# Substitutions in a minibinder against protein yqjC

The site on protein yqjC from Burkholderiaceae posed a problem of mixed chemistry. Its helices presented glycine, alanine and larger aliphatic residues among amides, hydroxyls and positive charges, so a binder had to cover nonpolar surface while accommodating groups that interact well with water.

Target sequence: MRRILAAATLSVLATSAFANANSDTCQQKQDKISQQIEYARAHGNTAQVRGLQTALDQTRKNCSDASLEKRRQHRITQAQAKVESREADLKKAQDKNDSPKKIASRQRKLDEAREELKRAQEPVSP

Starting 64-residue minibinder: MSKVEKEAKQFAEAFVNALKELGYSKEEIKSNLEDYAKKLKKELGEKADEFIKLIRMFVSSLLQ

The predicted pose of the binder on its target:
Amino acid sequence: MRRILAAATLSVLATSAFANANSDTCQQKQDKISQQIEYARAHGNTAQVRGLQTALDQTRKNCSDASLEKRRQHRITQAQAKVESREADLKKAQDKNDSPKKIASRQRKLDEAREELKRAQEPVSP
Amino acid sequence: MSKVEKEAKQFAEAFVNALKELGYSKEEIKSNLEDYAKKLKKELGEKADEFIKLIRMFVSSLLQ
């Protein structure tokens, strides 16, 4: 007995931007949220609809290309701080001679933070 | 989990995830939640209190 096979996914065409969400304009970001609202509503997820609608309403007040750049700069600053924190965590674990598993875990978290910083440094929109 | 708790969790997950996709910081997300809670309290009075308490709890958990 098969459990479930329904792969009812909306086909969203990825354009030449190759789905780089950080390059989306304010309108494109709002349109993506509106599509999520339509999907949630069709599936009867009324609490999810309310959460998405509340978020969308806030973007209509504050979404401009200048505000997107401000948010990008804030993300960069936060990502830099995270890398510094993960570097300190790794150094502390090494200095204490923590187990190889703990050191590997701290290294993975540092790698993740560095990747996050790299992505945050990508331009929002050419 | 009660019905109101499930609804508050679903609201909070959708709200936080959408604003993160839009590039909002943790501080901005918290500020927007409080604006919504103020509006809801004004509309529903004491009837909103439990839901407001729950969405604050779930959003705080999601932002850690």

All structures and binding effects here were computed, and none was measured in an experiment. Each mutant was made from the best design so far, called the incumbent, and compared with it. Substitutions always refer to the binder.

## p.Phe11Leu

Phe11, in the binder's first helix, lay against target Arg50 and Gly51. With leucine in its place, predicted binding was weaker. The mutant could not be positioned reliably on the target, possibly because leucine lacked the ring's broad packing face.

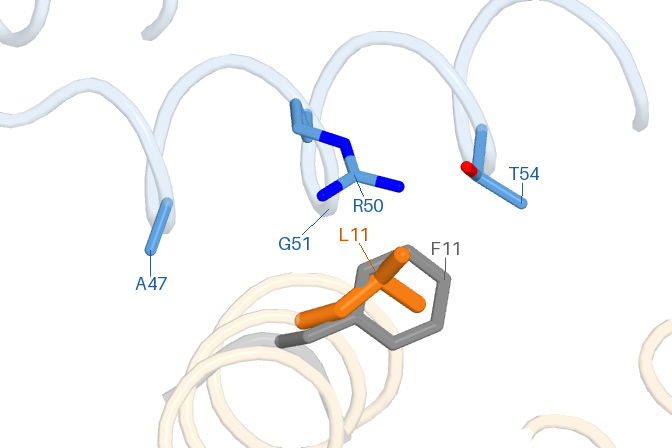
The p.Phe11Leu site, with the old side chain in gray, the new one in orange, and target Ala47, Arg50, Gly51 and Thr54 in blue. Throughout, dashed lines are the polar contacts of just the one model drawn; a bond that most other predictions lack is treated as absent in the text.

## p.Ala14Ile

Isoleucine replaced Ala14, a first-helix residue in contact with target Gln48, Gly51 and Leu52. The predicted effect was strongly negative. No dependable binding geometry emerged, suggesting that the branched side chain needed more room than the methyl group had occupied.

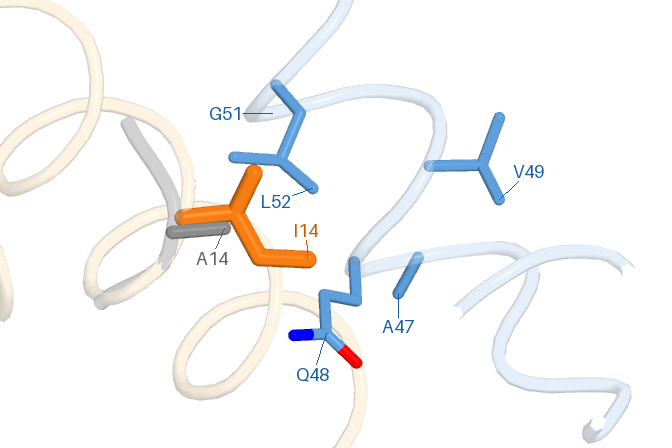
The p.Ala14Ile mutant laid onto the incumbent's pose, beside target Ala47, Gln48, Val49, Gly51 and Leu52.

## p.Glu7Ile

Glu7, early in the first helix, rested on target Ala47. Changing it to isoleucine weakened predicted binding. Ile7 still touched Ala47, so the contacts did not explain the result, although losing a negative charge near target Arg50 may have mattered.

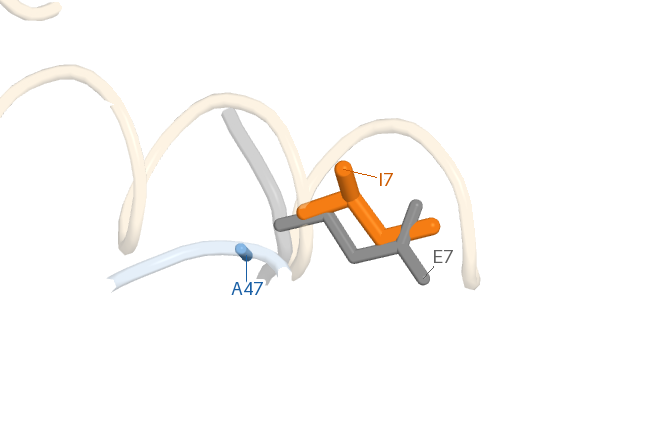
The p.Glu7Ile substitution beside target Ala47.

## p.Ala14Phe

This mutant put an aromatic ring where Ala14 met target Gln48, Gly51 and Leu52. Predicted binding was much weaker. The arrangement of the complex became uncertain, as might be expected if the ring held the helices apart.

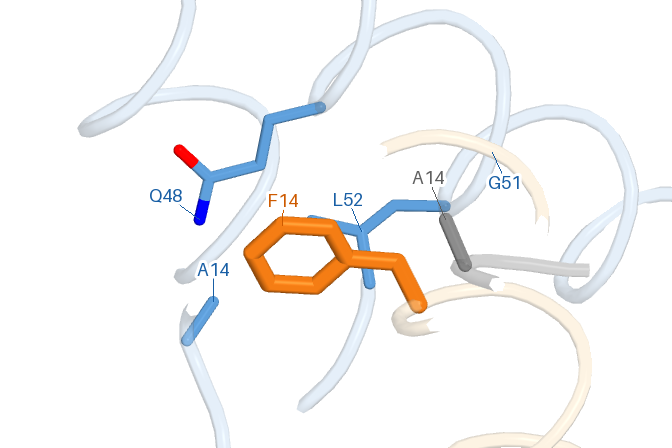
The binder's p.Ala14Phe substitution with target Gln48, Gly51, Leu52 and the target's own Ala14.

## p.Ala14Thr

Threonine added a hydroxyl and a methyl group to Ala14, opposite target Gln48, Gly51 and Leu52. A large negative effect was predicted, and the binder had no reliable placement. Even this modest enlargement appeared to crowd the site, and threonine's lower helix propensity may have added to the cost.

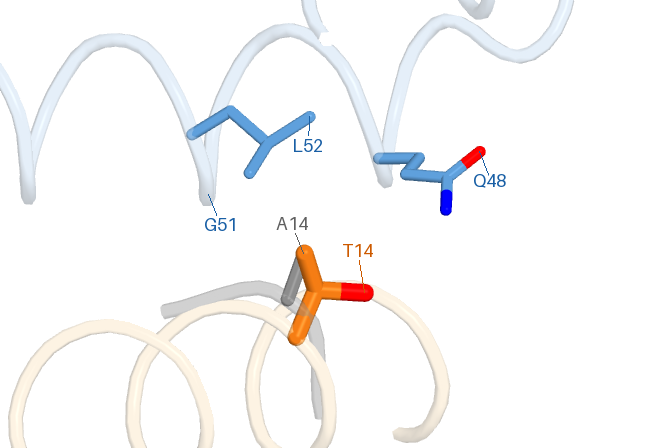
Target Gln48, Gly51 and Leu52 around p.Ala14Thr.

## p.Glu21Thr

Glu21, late in the first helix, only grazed target Lys29 and Gln36. Threonine left predicted binding essentially unchanged and was not retained. Thr21 made only marginal contact, with target Ala21. Elsewhere, binder Gln10 met target Ala47, binder Asn32 hydrogen-bonded to target Asn62, and binder Leu22 gained a backbone hydrogen bond to target Lys29 while leaving target Thr59. These rearrangements brought no evident net benefit.

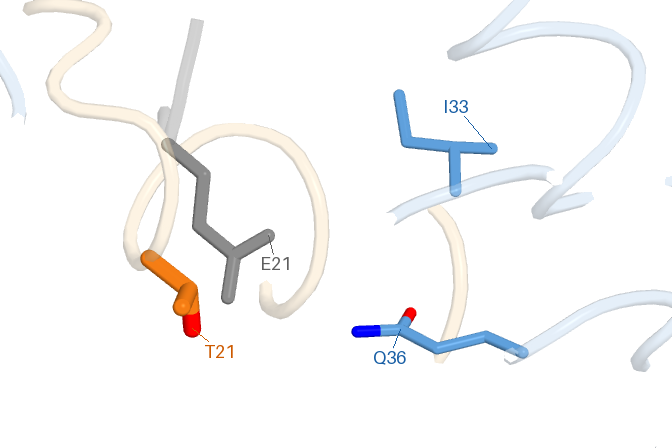
The p.Glu21Thr substitution with target Ile33 and Gln36.

## p.Phe51Tyr

Phe51, in the binder's third helix, had no persistent contact with the target. The predicted effect of tyrosine was neutral, and the incumbent stood. Tyr51 brushed target Arg50, and binder Glu7 formed a salt bridge with that arginine, while binder Glu28 lost its bridge to target Arg71. Gain and loss may have cancelled.

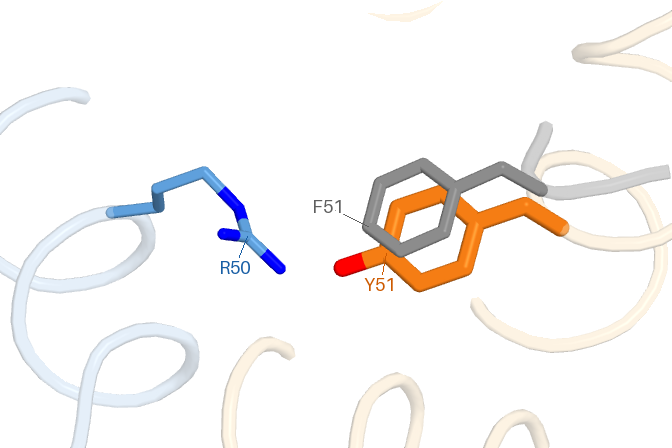
The p.Phe51Tyr substitution near target Arg50.

## p.Gln10Leu

Leucine replaced Gln10, which skimmed target Ala47 and Gln48 from the first helix. Predicted binding stayed about the same, so glutamine was kept. Leu10 settled against Ala47, but this peripheral contact probably buried too little surface to matter.

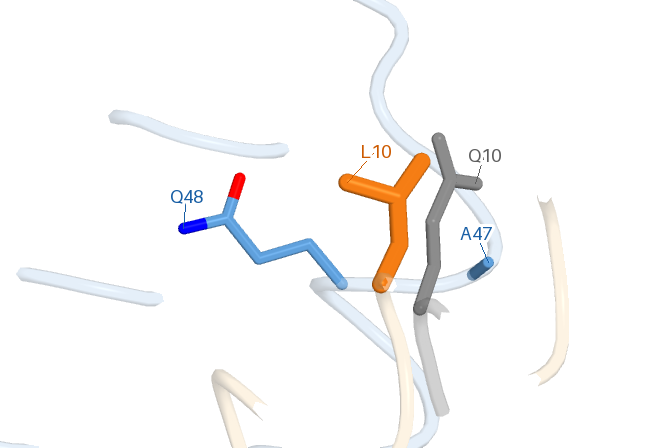
Target Ala47 and Gln48 beside p.Gln10Leu.

## p.Leu22Val

Leu22, at the end of the first helix, contacted target Lys29, Ile33 and Thr59. Shortening it to valine made predicted binding much stronger, and this mutant became the incumbent.

Val22 stayed against Lys29 and Thr59, no longer reached Ile33, and formed a backbone hydrogen bond to Lys29. Binder Tyr24 also lost its contact with target Thr59. A compact nonpolar side chain may have let the helix end seat better. The hydrogen bond alone was an unlikely explanation, since it had also appeared with p.Glu21Thr.

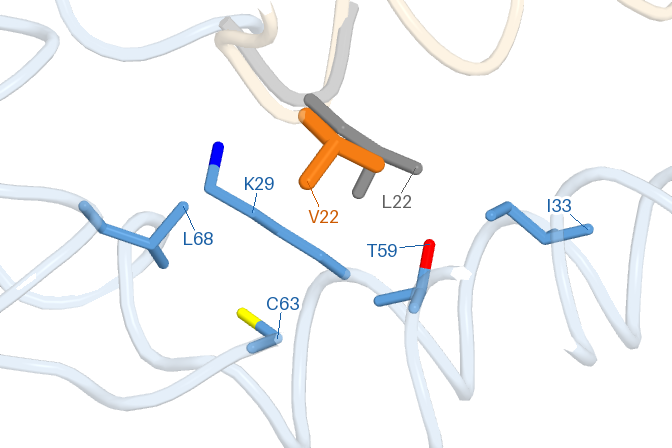
The p.Leu22Val substitution among target Lys29, Ile33, Thr59, Cys63 and Leu68.

## p.Tyr24Lys

Tyr24, in the loop after the first helix, leaned on target Arg71. Lysine there had a negative predicted effect. Lys24 made only glancing contact with target Gln58 and Asn62, and binder Val22 exchanged target Thr59 for Ile33. Likely costs were the loss of ring packing and the addition of a positive charge near Arg71.

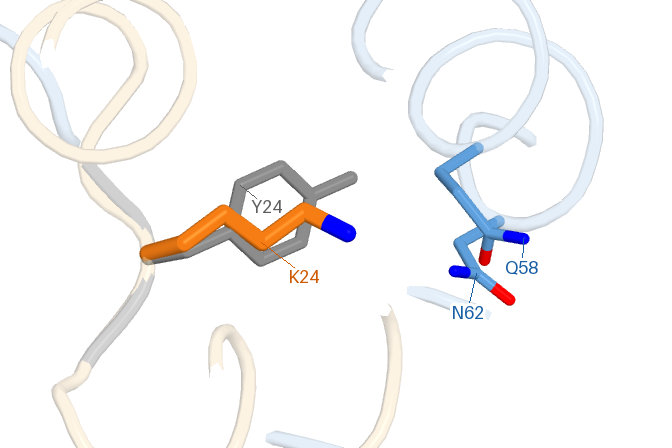
The p.Tyr24Lys site with target Gln58 and Asn62, the previous binder laid onto the new pose.

## p.Phe11Leu in the Val22 background

In the new incumbent, Phe11 covered target Thr54 as well as Arg50 and Gly51. Predicted binding was far weaker when leucine replaced it. Leu11 retained Arg50 and Gly51 but missed Thr54, which suggested that the ring was needed to span this stretch of target helix.

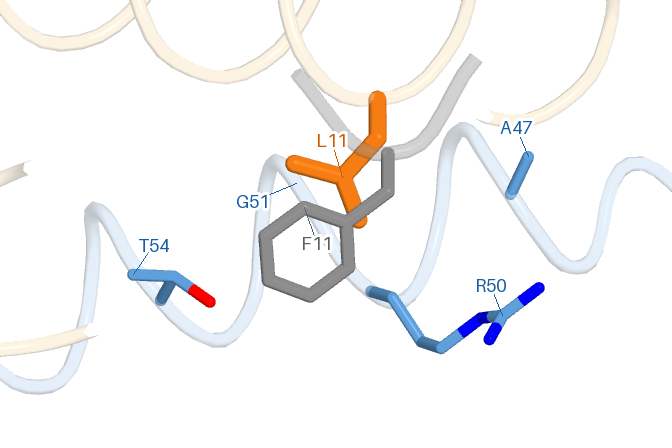
The p.Phe11Leu substitution facing target Ala47, Arg50, Gly51 and Thr54.

## p.Val22Lys

Lysine replaced Val22, which sat against target Lys29 and Thr59 and hydrogen-bonded to Lys29 through its backbone. The predicted effect was large and negative. No trustworthy arrangement was found for the complex. A long cationic side chain plausibly fitted poorly here and was repelled by Lys29.

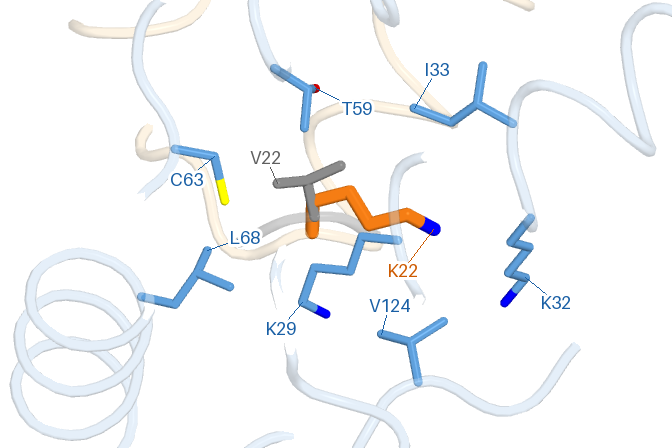
The p.Val22Lys mutant laid onto the incumbent's pose, among target residues including Lys29, Lys32, Ile33 and Thr59.

## p.Phe11His

Histidine placed a smaller, polar ring where Phe11 covered target Arg50, Gly51 and Thr54. Predicted binding weakened greatly. His11 kept these partners and hydrogen-bonded to Thr54, but the binder shifted: its Phe15 left target Gly51, and its Val22 moved from target Thr59 to Lys32 and Ile33. The hydrogen bond apparently could not compensate for losing a broad nonpolar face.

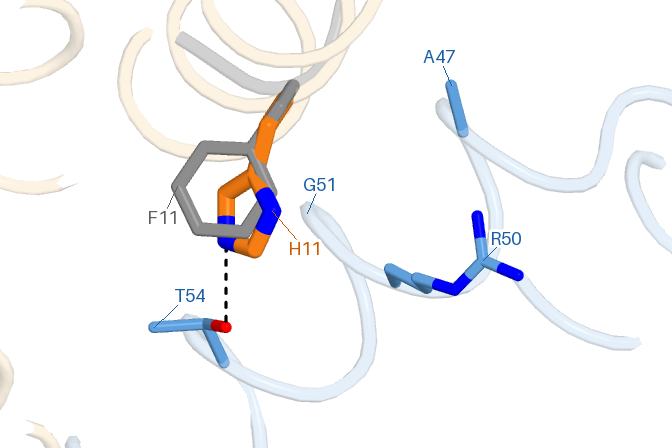
Target Ala47, Arg50, Gly51 and Thr54 around p.Phe11His.

## p.Glu7Asp

Aspartate shortened Glu7, which touched target Ala47, while preserving its charge. No appreciable change in binding was predicted, and glutamate remained. Asp7 kept the Ala47 contact. Together with the isoleucine mutant, this suggested that charge or polarity mattered more here than length.

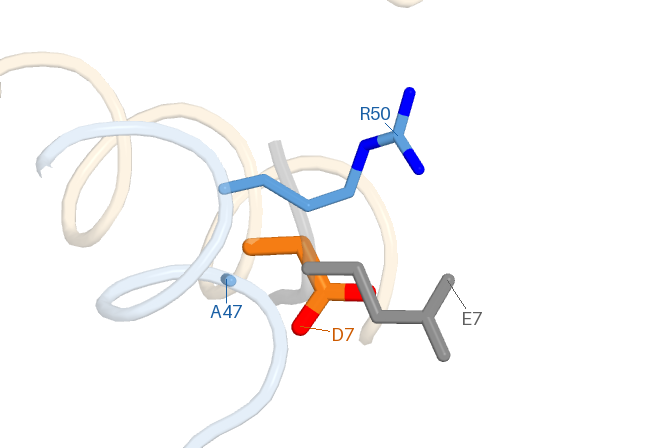
The p.Glu7Asp substitution with target Ala47 and Arg50.

## p.Ala14Gln

Glutamine introduced a flexible, polar side chain where Ala14 faced target Gln48, Gly51 and Leu52. The predicted effect was sharply negative, and the binder's placement was unresolved. Every replacement tried here was larger than alanine, making lack of space the simplest shared explanation.

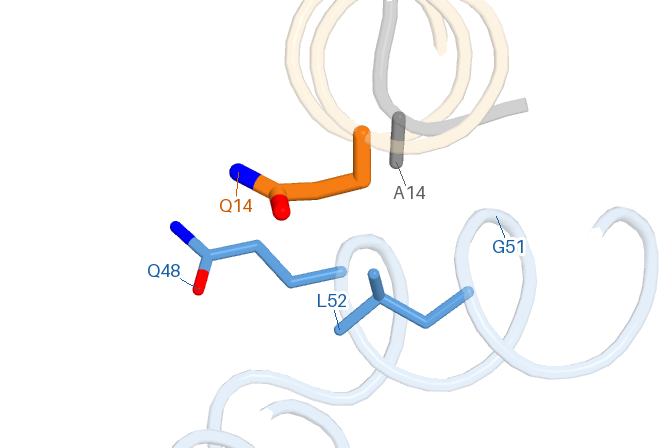
The p.Ala14Gln substitution opposite target Gln48, Gly51 and Leu52.

## p.Tyr24Phe

This substitution removed the hydroxyl from loop residue Tyr24, which lay against target Arg71. Predicted binding was stronger, and the mutant, still carrying Val22, became the incumbent.

Phe24 packed instead against target Gln58, Thr59, Asn62 and Cys63. With no hydroxyl requiring water or a hydrogen-bond partner, the ring could probably settle more closely onto this patch, providing a flat surface that lysine had lacked.

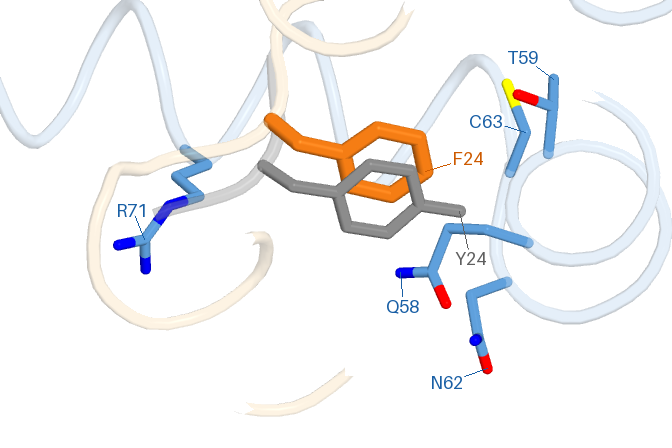
The p.Tyr24Phe substitution among target Gln58, Thr59, Asn62, Cys63 and Arg71.

## p.Asp35Glu

Asp35, in the second helix, made no lasting contact with the target. Lengthening it to glutamate had a neutral predicted effect and left the incumbent in place. Glu35 formed a salt bridge with target Lys61, but the costs of shedding water and ordering flexible side chains may have offset the attraction.

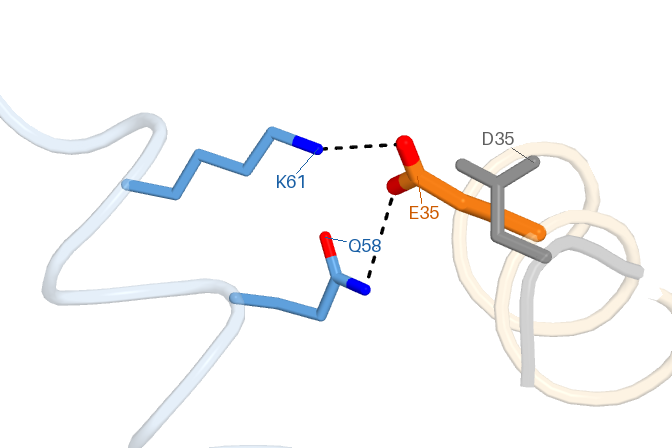
The p.Asp35Glu substitution with target Gln58 and Lys61.

## The design carrying p.Leu22Val and p.Tyr24Phe

The best design combined p.Leu22Val and p.Tyr24Phe. Its predicted binding was much stronger than that of the starting design, and its interface was modelled with confidence.

Final sequence: MSKVEKEAKQFAEAFVNALKEVGFSKEEIKSNLEDYAKKLKKELGEKADEFIKLIRMFVSSLLQ

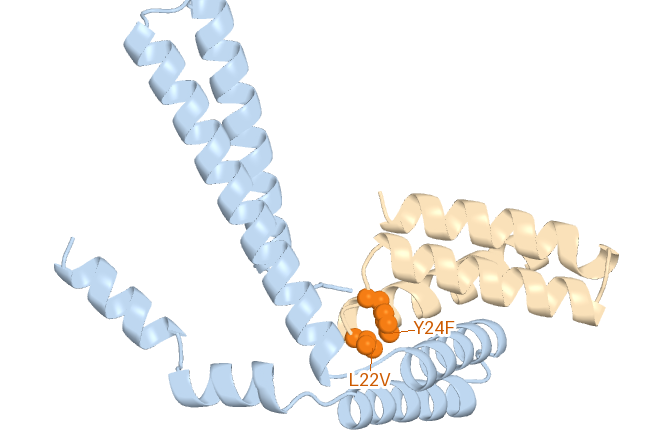
The whole final complex, with the target in pale blue, the binder in pale orange and the side chains that differ from the start as orange spheres.

## What the predictions favored

The predictions favored a largely nonpolar first helix fitted closely over target Gly51, which has no side chain. Binder position 11 did best with phenylalanine spanning target Arg50, Gly51 and Thr54, and position 14 with the small methyl group of alanine. Farther along, compact valine was preferred at position 22, against target Lys29 and Thr59, and a ring without a hydroxyl at position 24.

Binder Phe15, Ala18, Leu19 and Tyr36 extended the modelled packing, while binder Glu28 paired with target Arg71 and binder Asn32 hydrogen-bonded to target Gln58. None of these was substituted, so their preferences remained untested. At position 7, either acidic residue served.

The predictions disfavored enlarging Ala14, replacing Phe11 with leucine or histidine, putting isoleucine at position 7, and placing lysine at position 22 or 24 near the target's positive charges. Extra peripheral contacts, even a salt bridge, brought no clear predicted gain. The improvements came from trimming side chains already at the interface while keeping them nonpolar.